# Design review: an antibody Fv against Mycobacterium avium Gp42

Target, Gp42: MCRPTLCWNADNVAMLMEFRDIRNRAALAKAINWPRTTVYRSFNEDWSGRVRMEVLVAMSVTFDVPIGWLVLDPQER

Starting Fv: VH: EVQLVESGGGLVQPGGSLRLSCAASGFTLSSYVMHWVRQAPGKGLEWVASIKVKSGRTSYADSVKGRFTISADTSKNTAYLQMNSLRAEDTAVYYCARLEPIFSPRGTPFFLLLYWGQGTLVTVSS VL: DIQMTQSPSSLSASVGDRVTITCRASQSIYDFLAWYQQKPGKAPKLLIYSASTLQSGVPSRFSGSRSGTDFTLTISSLQPEDFATYYCQQYFNFFRLTFGQGTKVEIK

Backbone model:
Amino acid sequence: MCRPTLCWNADNVAMLMEFRDIRNRAALAKAINWPRTTVYRSFNEDWSGRVRMEVLVAMSVTFDVPIGWLVLDPQER
Amino acid sequence: EVQLVESGGGLVQPGGSLRLSCAASGFTLSSYVMHWVRQAPGKGLEWVASIKVKSGRTSYADSVKGRFTISADTSKNTAYLQMNSLRAEDTAVYYCARLEPIFSPRGTPFFLLLYWGQGTLVTVSS
Amino acid sequence: DIQMTQSPSSLSASVGDRVTITCRASQSIYDFLAWYQQKPGKAPKLLIYSASTLQSGVPSRFSGSRSGTDFTLTISSLQPEDFATYYCQQYFNFFRLTFGQGTKVEIK
């Protein structure tokens, strides 16, 4: 459930993860150099969830993708 | 050389079924996302279905959901579109296309349809 | 879904004319916009990606630009081989693609 907060674009994140051969959230935590607990709070297993800013920045920097591509725009329907 | 060849089109009655094939050569299908895109006579392009071949994950346009099934057989390097409960509005040339994951210098992903097949005509008519 | 509104649906032009085709996205798609050319009986051919980047082998008379959610394909000096139908296509959502309705460019 994505309330009026920023949520991950699960489809785009999942494609990025598969392209970069990142199989699960533990592997993501290692790749972006953040604790597993931080990543697990932000991501469900299907790459949905609420965006945590530190994770968003780490993903954008680590994978060299724009932050807008990783998230759902709360104003768009 | 990358090539996609569609086959399996033809004339079918409303309510009928047809299976389209997209034979790939010059690359290994398992590494890609494949799309089916159709074009009704004299009309524009309409995306139909996608499959991420490695995972088996699929997506469908609302107009075909529940009636069409996209699949792939990596041993034959071929993608398929199973079309059931066909309607007159499904009449079109059906193209398969390979999604190209191109990343910019900043790493921005571009997912483009660079390689297309020649198309196969499906006619749904009583 | 992300809707792409393309205009005009058709236009007539003479060789040498400057031709402009527009596409509007129903939401921000950044630069995740491609332009395709399609001739009768042929599959679409990629012309431009990332809103403004020419695909290899595409003549420099083709150009693309973006202003917010408005995208423009321009042919600076129309040639006989440019009479075709042109489509925009968003790939912001790579798993649910959408195309504009198409613009047929005809000989005047």

Antibody residues are marked VH or VL and numbered sequentially along each chain; unmarked residues belong to Gp42. All structures and binding effects here come from computation, not experiment.

The site combines a helical stretch, Asp11 to Phe19, with a patch from Asp64 to Trp69. In CDR-H2, VH Lys52 forms a salt bridge with Glu18, and VH Arg57 with Asp11. CDR-H3 covers Met15, Phe19 and Trp69, while light-chain aromatics meet Asp11, Asn12, Met15, Gly68 and Trp69. Each design is compared with the template, the best sequence so far, initially the starting Fv.

## 1. VH Leu99Ile + VH Gly107Ser + VL Phe94Asp

It would seem that these substitutions leave predicted affinity lower. VH Leu99 only grazes Met15, and VH Gly107 brushes Phe63 to Val65, but VL Phe94 lies against Asp11, Asn12 and Met15. Aspartate there could sacrifice hydrophobic contact and repel Asp11, although the variant cannot be placed reliably. The template stays.

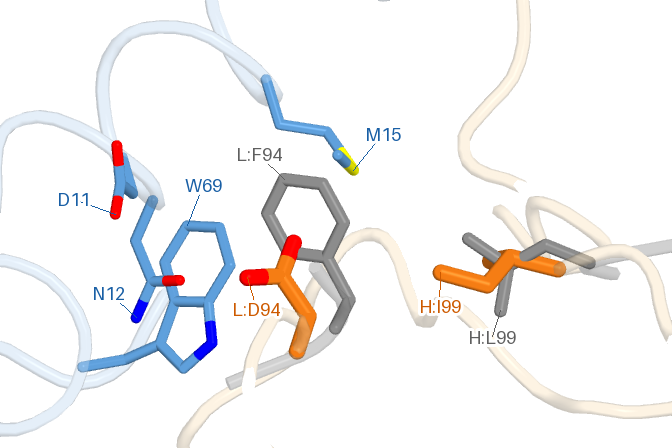
VL Phe94Asp and VH Leu99Ile with Asp11, Asn12, Met15 and Trp69, showing old side chains in gray, new in orange and target residues in blue. Here and below, any dashes link polar atoms that lie close in one sampled model; a bond that most other predictions lack is treated as absent in the text.

## 2. VH Arg106Ser + VL Phe32Ala + VL Phe92Leu

After these substitutions, the Fv is predicted to bind more loosely. VH Arg106 has only marginal contact with Asp64, whereas both phenylalanines rest against Trp69. Shrinking them together may leave the indole poorly covered, but the new binding geometry is uncertain. None is kept.

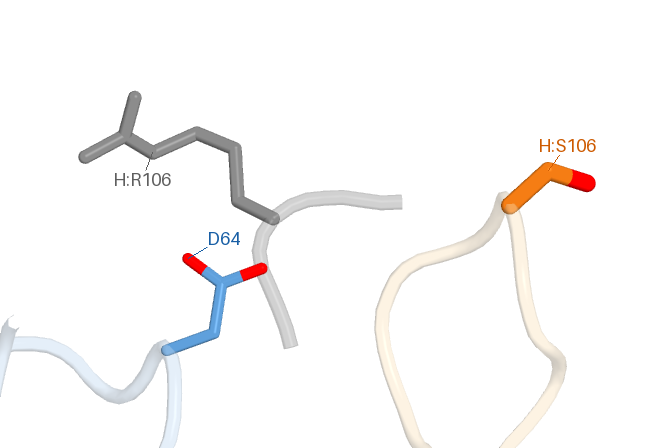
VH Arg106Ser near Asp64, with the variant overlaid on the template's pose.

## 3. VH Leu99Ala + VL Ser28Arg

Predicted affinity for this variant stays about the same. VH Ala99 gives up a faint touch on Met15, and VL position 28 makes no lasting contact with either side chain. VH Ser55 gains a hydrogen bond to Glu18, perhaps offsetting contacts lost by VH Phe111 and VL Phe94. The template is unchanged.

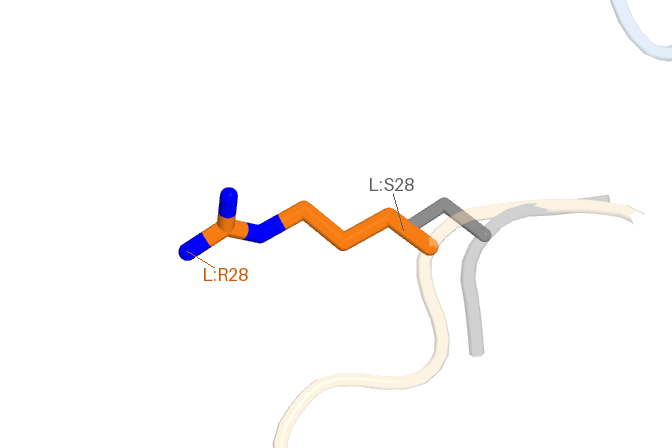
VL Ser28Arg, with no target residue near enough to draw.

## 4. VH Phe103Glu + VL Phe92Leu + VL Phe94Leu

This combination appears to leave modelled affinity higher. VH Glu103 keeps the contact with Phe19. VL Leu92 still meets Trp69 and adds a backbone hydrogen bond to Asn12, while VL Leu94 retains Met15 and trades Asp11 and Asn12 for Trp69.

CDR-H3 also resettles: VH Pro109 moves from Trp69 to Leu16 and Phe19, and the VH Gly107 backbone hydrogen-bonds to Arg20. Smaller, still hydrophobic CDR-L3 side chains may permit this fit, though no substitution is isolated. This becomes the template.

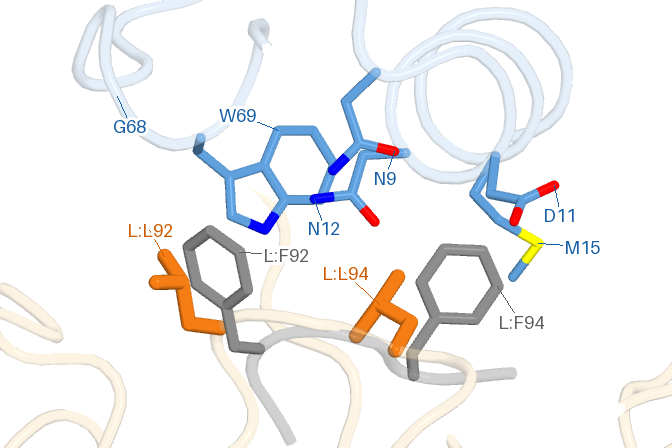
VL Phe94Leu and VL Phe92Leu with Asp11, Asn12, Met15 and Trp69.

## 5. VH Lys52Trp + VL Tyr30Phe + VL Phe32Tyr

With these substitutions, the Fv is expected to bind less tightly. The VL rings keep their partners among Pro66, Gly68 and Trp69. VH Trp52 retains Met15 and reaches Ala14, but cannot replace lysine's salt bridge to Glu18, the likeliest cost. The template holds.

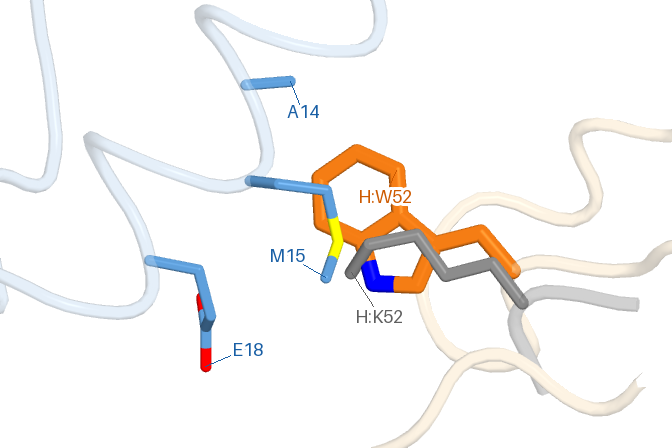
VH Lys52Trp with Ala14, Met15 and Glu18.

## 6. VH Arg106Glu + VH Pro109Ala + VL Leu92Tyr

Predicted affinity for this design goes down, and no dependable complex emerges. Glutamate could repel Asp64, alanine offers Leu16 and Phe19 less surface than proline, and tyrosine may crowd the space beside Trp69. These possibilities cannot be separated, and all are discarded.

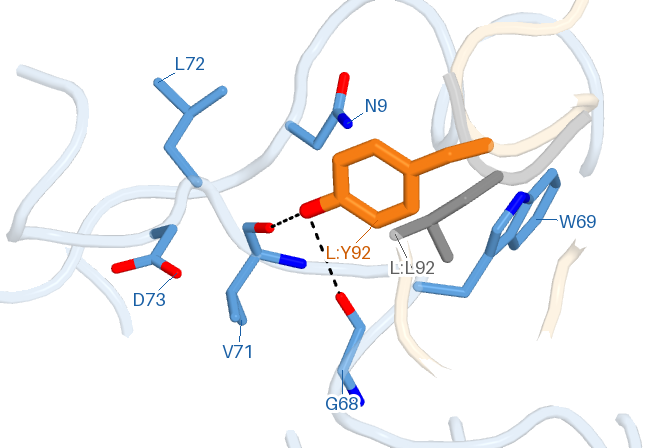
VL Leu92Tyr with Asn9, Gly68, Trp69 and Asp73.

## 7. VH Thr108Lys + VL Phe32Ile + VL Gln55Leu

It would seem that this set raises predicted affinity. VH Lys108 lies against Asp64, replacing threonine's hydrogen bond to that residue's backbone; the charges are complementary, but no salt bridge appears. VL Ile32 keeps Trp69 and releases Pro66, and VL position 55 remains outside the interface.

The benefit may be indirect: VH Glu103 now pairs with Arg20, VH Pro109 reaches Val65, and VH Phe111 reaches Phe19. This is the new template.

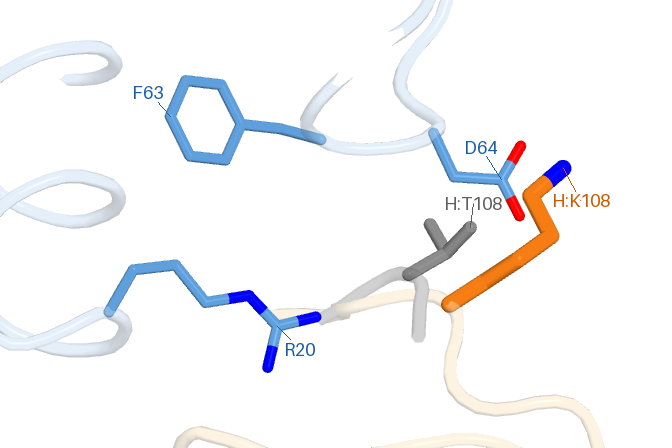
VH Thr108Lys with Arg20, Phe63 and Asp64.

## 8. VH Arg57Ser + VL Ile32Tyr

After this pair, predicted binding is looser. VL Tyr32 adds Pro66 to its Trp69 contact, but VH Ser57 loses the salt bridge to Asp11. VH Lys52 switches to Asp11, abandoning Met15 and Glu18, which suggests that one cation cannot serve both acids. The template stays.

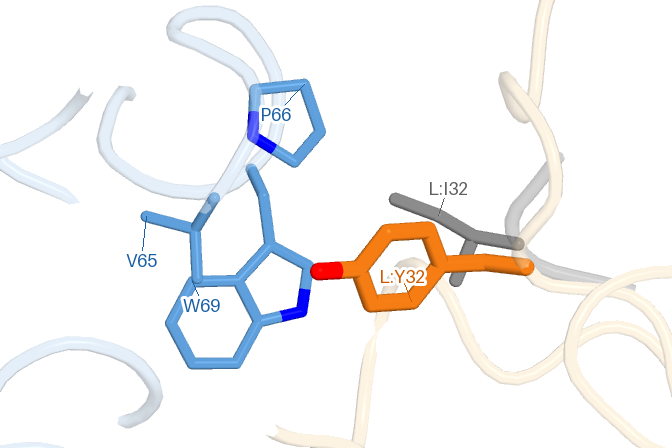
VL Ile32Tyr with Val65, Pro66 and Trp69.

## 9. VH Ser55Arg + VH Phe110His + VL Ile32Tyr

Computed affinity for this variant goes up. VL Tyr32 again spans Pro66 and Trp69, now with VH Arg57 intact, which points to the serine as design 8's liability. VH Arg55 newly skirts the acidic Glu45 and Asp46, VH position 110 stays clear of the target, and VL Leu94 loses Trp69. The tyrosine's broader coverage may help, but its share is unknown. All are carried forward.

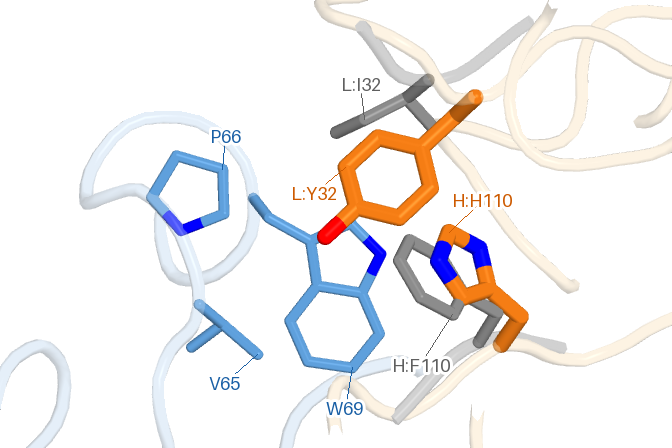
VL Ile32Tyr and VH Phe110His with Val65, Pro66 and Trp69.

## 10. VH Lys52Trp + VH Arg57Ser + VL Tyr30Phe

These substitutions seem to leave modelled affinity lower. VH Trp52 contacts Ala14, Met15 and Glu18, but the salt bridges from VH positions 52 and 57 are gone. VL Phe30 keeps Pro66 and Gly68 while losing tyrosine's hydrogen bond to the Gly68 backbone. VH Lys54 takes over Glu18, apparently without making up the deficit. None is adopted.

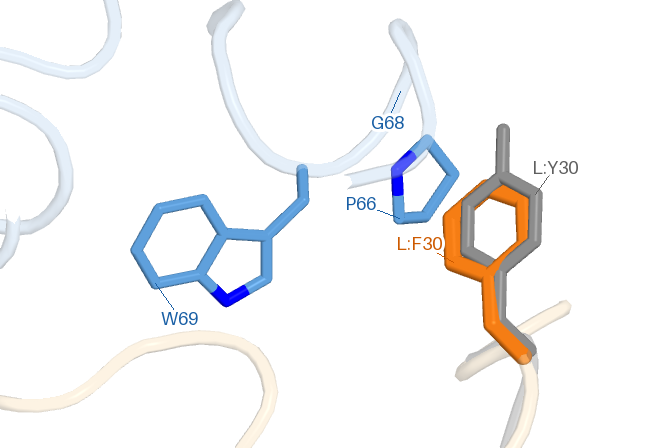
VL Tyr30Phe with Pro66, Gly68 and Trp69.

## 11. VH Lys52Ile + VH Arg106His

After these changes, the Fv is predicted to bind more weakly. VH Ile52 touches Ala14 and Glu18 but loses Met15 and the salt bridge, which passes to VH Arg55. VH His106 is as peripheral to Asp64 as arginine was. CDR-H3 nevertheless loses its hold on Arg20 and Leu16, so the cost may extend beyond CDR-H2. The template holds.

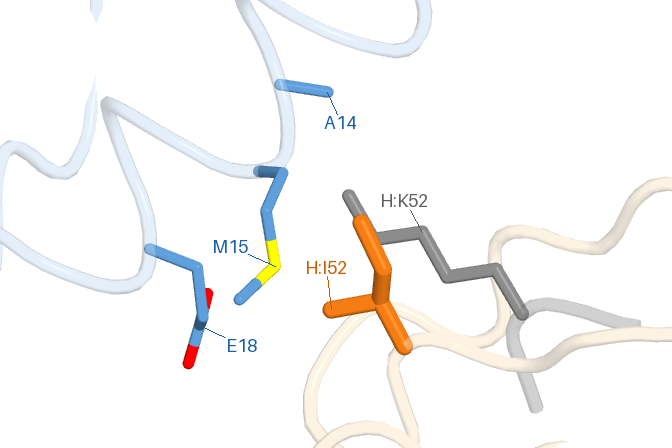
VH Lys52Ile with Ala14, Met15 and Glu18.

## 12. VH Pro109Gly + VL Leu92Gly

Predicted affinity for this variant falls sharply, and its placement is unreliable. In the template, VH Pro109 nestles among Leu16, Phe19 and Val65, and VL Leu92 leans on Trp69. Glycines probably empty both hydrophobic sites and make the loops more flexible. Neither is kept.

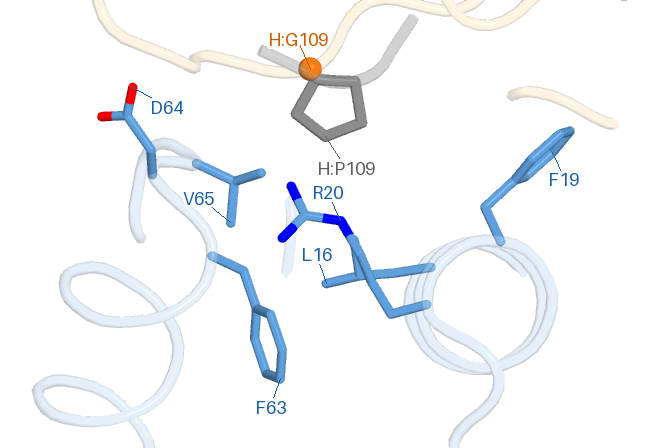
VH Pro109Gly with Leu16, Phe19, Arg20 and Val65.

## 13. VH Lys108Gln + VL Tyr32Met + VL Phe95Lys

It would seem that this combination leaves predicted affinity much lower. VH Gln108 still meets Asp64, VL Met32 still meets Pro66 and Trp69, and VL Lys95 adds a salt bridge where phenylalanine lay against Asp11. However, VH Lys52 loses its bridge to Glu18, VL Asn93 its hydrogen bond to Asn9, and VL Leu94 its contact with Asn12. These losses only partly explain so large a drop. The template stays.

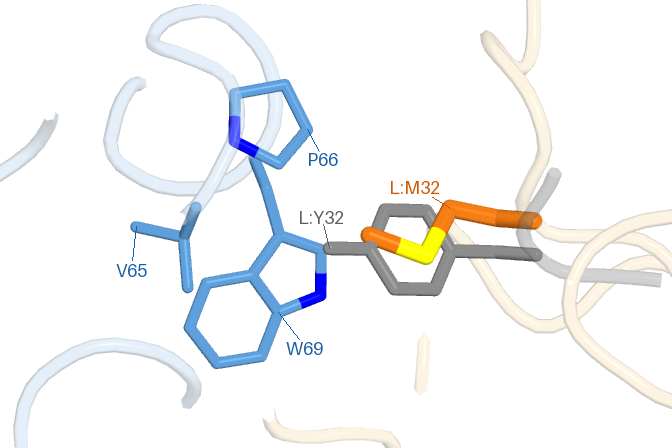
VL Tyr32Met with Val65, Pro66 and Trp69.

## 14. VL Leu92Glu + VL Phe95Ile

After this pair, the Fv is expected to bind far more loosely. VL Glu92 remains against Trp69, and its backbone hydrogen bond moves there from Asn12; VL Ile95 keeps Asp11. The heavy chain loses its salt bridges to Glu18 and Arg20, and VH Phe111 leaves Trp69. A charge beside the indole, or losing the ring at VL 95, may shift the whole Fv. Both are discarded.

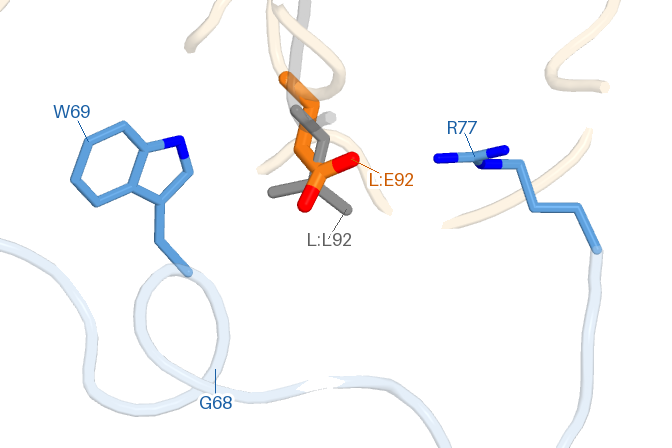
VL Leu92Glu with Gly68, Trp69 and Arg77.

## 15. VH Val33Ala + VH Arg55Tyr

Predicted affinity for this design rises. VH Ala33 preserves the contact with Met15. VH Tyr55 exchanges arginine's glancing approach to Glu45 and Asp46 for packing against Ala14 and Trp47, a nonpolar surface plausibly suited to a ring. VH Lys54 gains a salt bridge to Glu18, and VL Leu94 regains Trp69. The pair is kept, with the credit undivided.

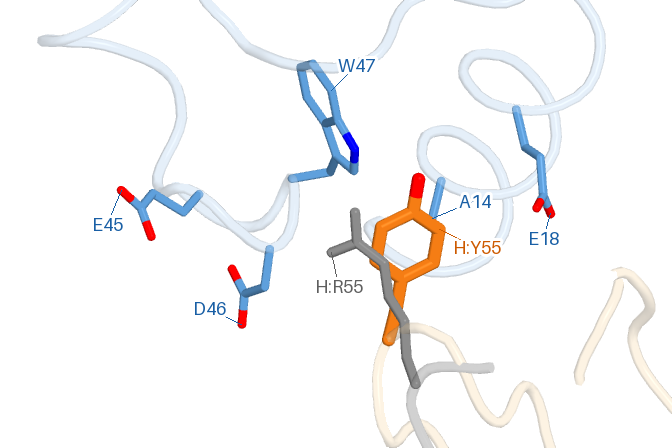
VH Arg55Tyr with Ala14, Glu18, Glu45, Asp46 and Trp47.

## The resulting Fv

Design 15 is the best overall, with a confidently modelled interface and predicted affinity far above the start. It carries VH Val33Ala + Ser55Tyr + Phe103Glu + Thr108Lys + Phe110His and VL Phe32Tyr + Gln55Leu + Phe92Leu + Phe94Leu.

Final sequence: VH: EVQLVESGGGLVQPGGSLRLSCAASGFTLSSYAMHWVRQAPGKGLEWVASIKVKYGRTSYADSVKGRFTISADTSKNTAYLQMNSLRAEDTAVYYCARLEPIESPRGKPHFLLLYWGQGTLVTVSS VL: DIQMTQSPSSLSASVGDRVTITCRASQSIYDYLAWYQQKPGKAPKLLIYSASTLLSGVPSRFSGSRSGTDFTLTISSLQPEDFATYYCQQYLNLFRLTFGQGTKVEIK

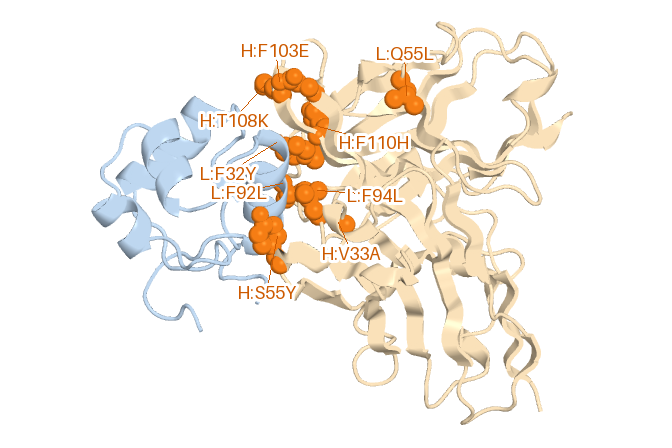
The final complex, with Gp42 pale blue, the Fv pale orange and side chains that differ from the start as orange spheres.

## What Gp42 asks of a binder

The predictions favor a hydrophobic center covering Met15, Leu16, Phe19 and Trp69, supplied by VH Pro109, VH Phe111 and leucines at VL 92 and 94. Around it, they favor tyrosines: VH 55 against Ala14 and Trp47, VL 30 at Gly68, and VL 32 across Pro66 and Trp69, where isoleucine is also workable.

They also favor matched charges: VH Lys52 and VH Lys54 at Glu18, VH Arg57 at Asp11, and VH Glu103 at Arg20. Every placed variant that loses the VH Lys52 bridge to Glu18 is predicted to bind more weakly, even when a neighbor takes over.

Because substitutions come in groups, the cautions are inferences. The predictions argue against removing the cations at VH 52 and 57, shrinking VH Pro109, replacing VL Phe95, putting glycine at VL 92, or introducing acids at VL 92 or 94.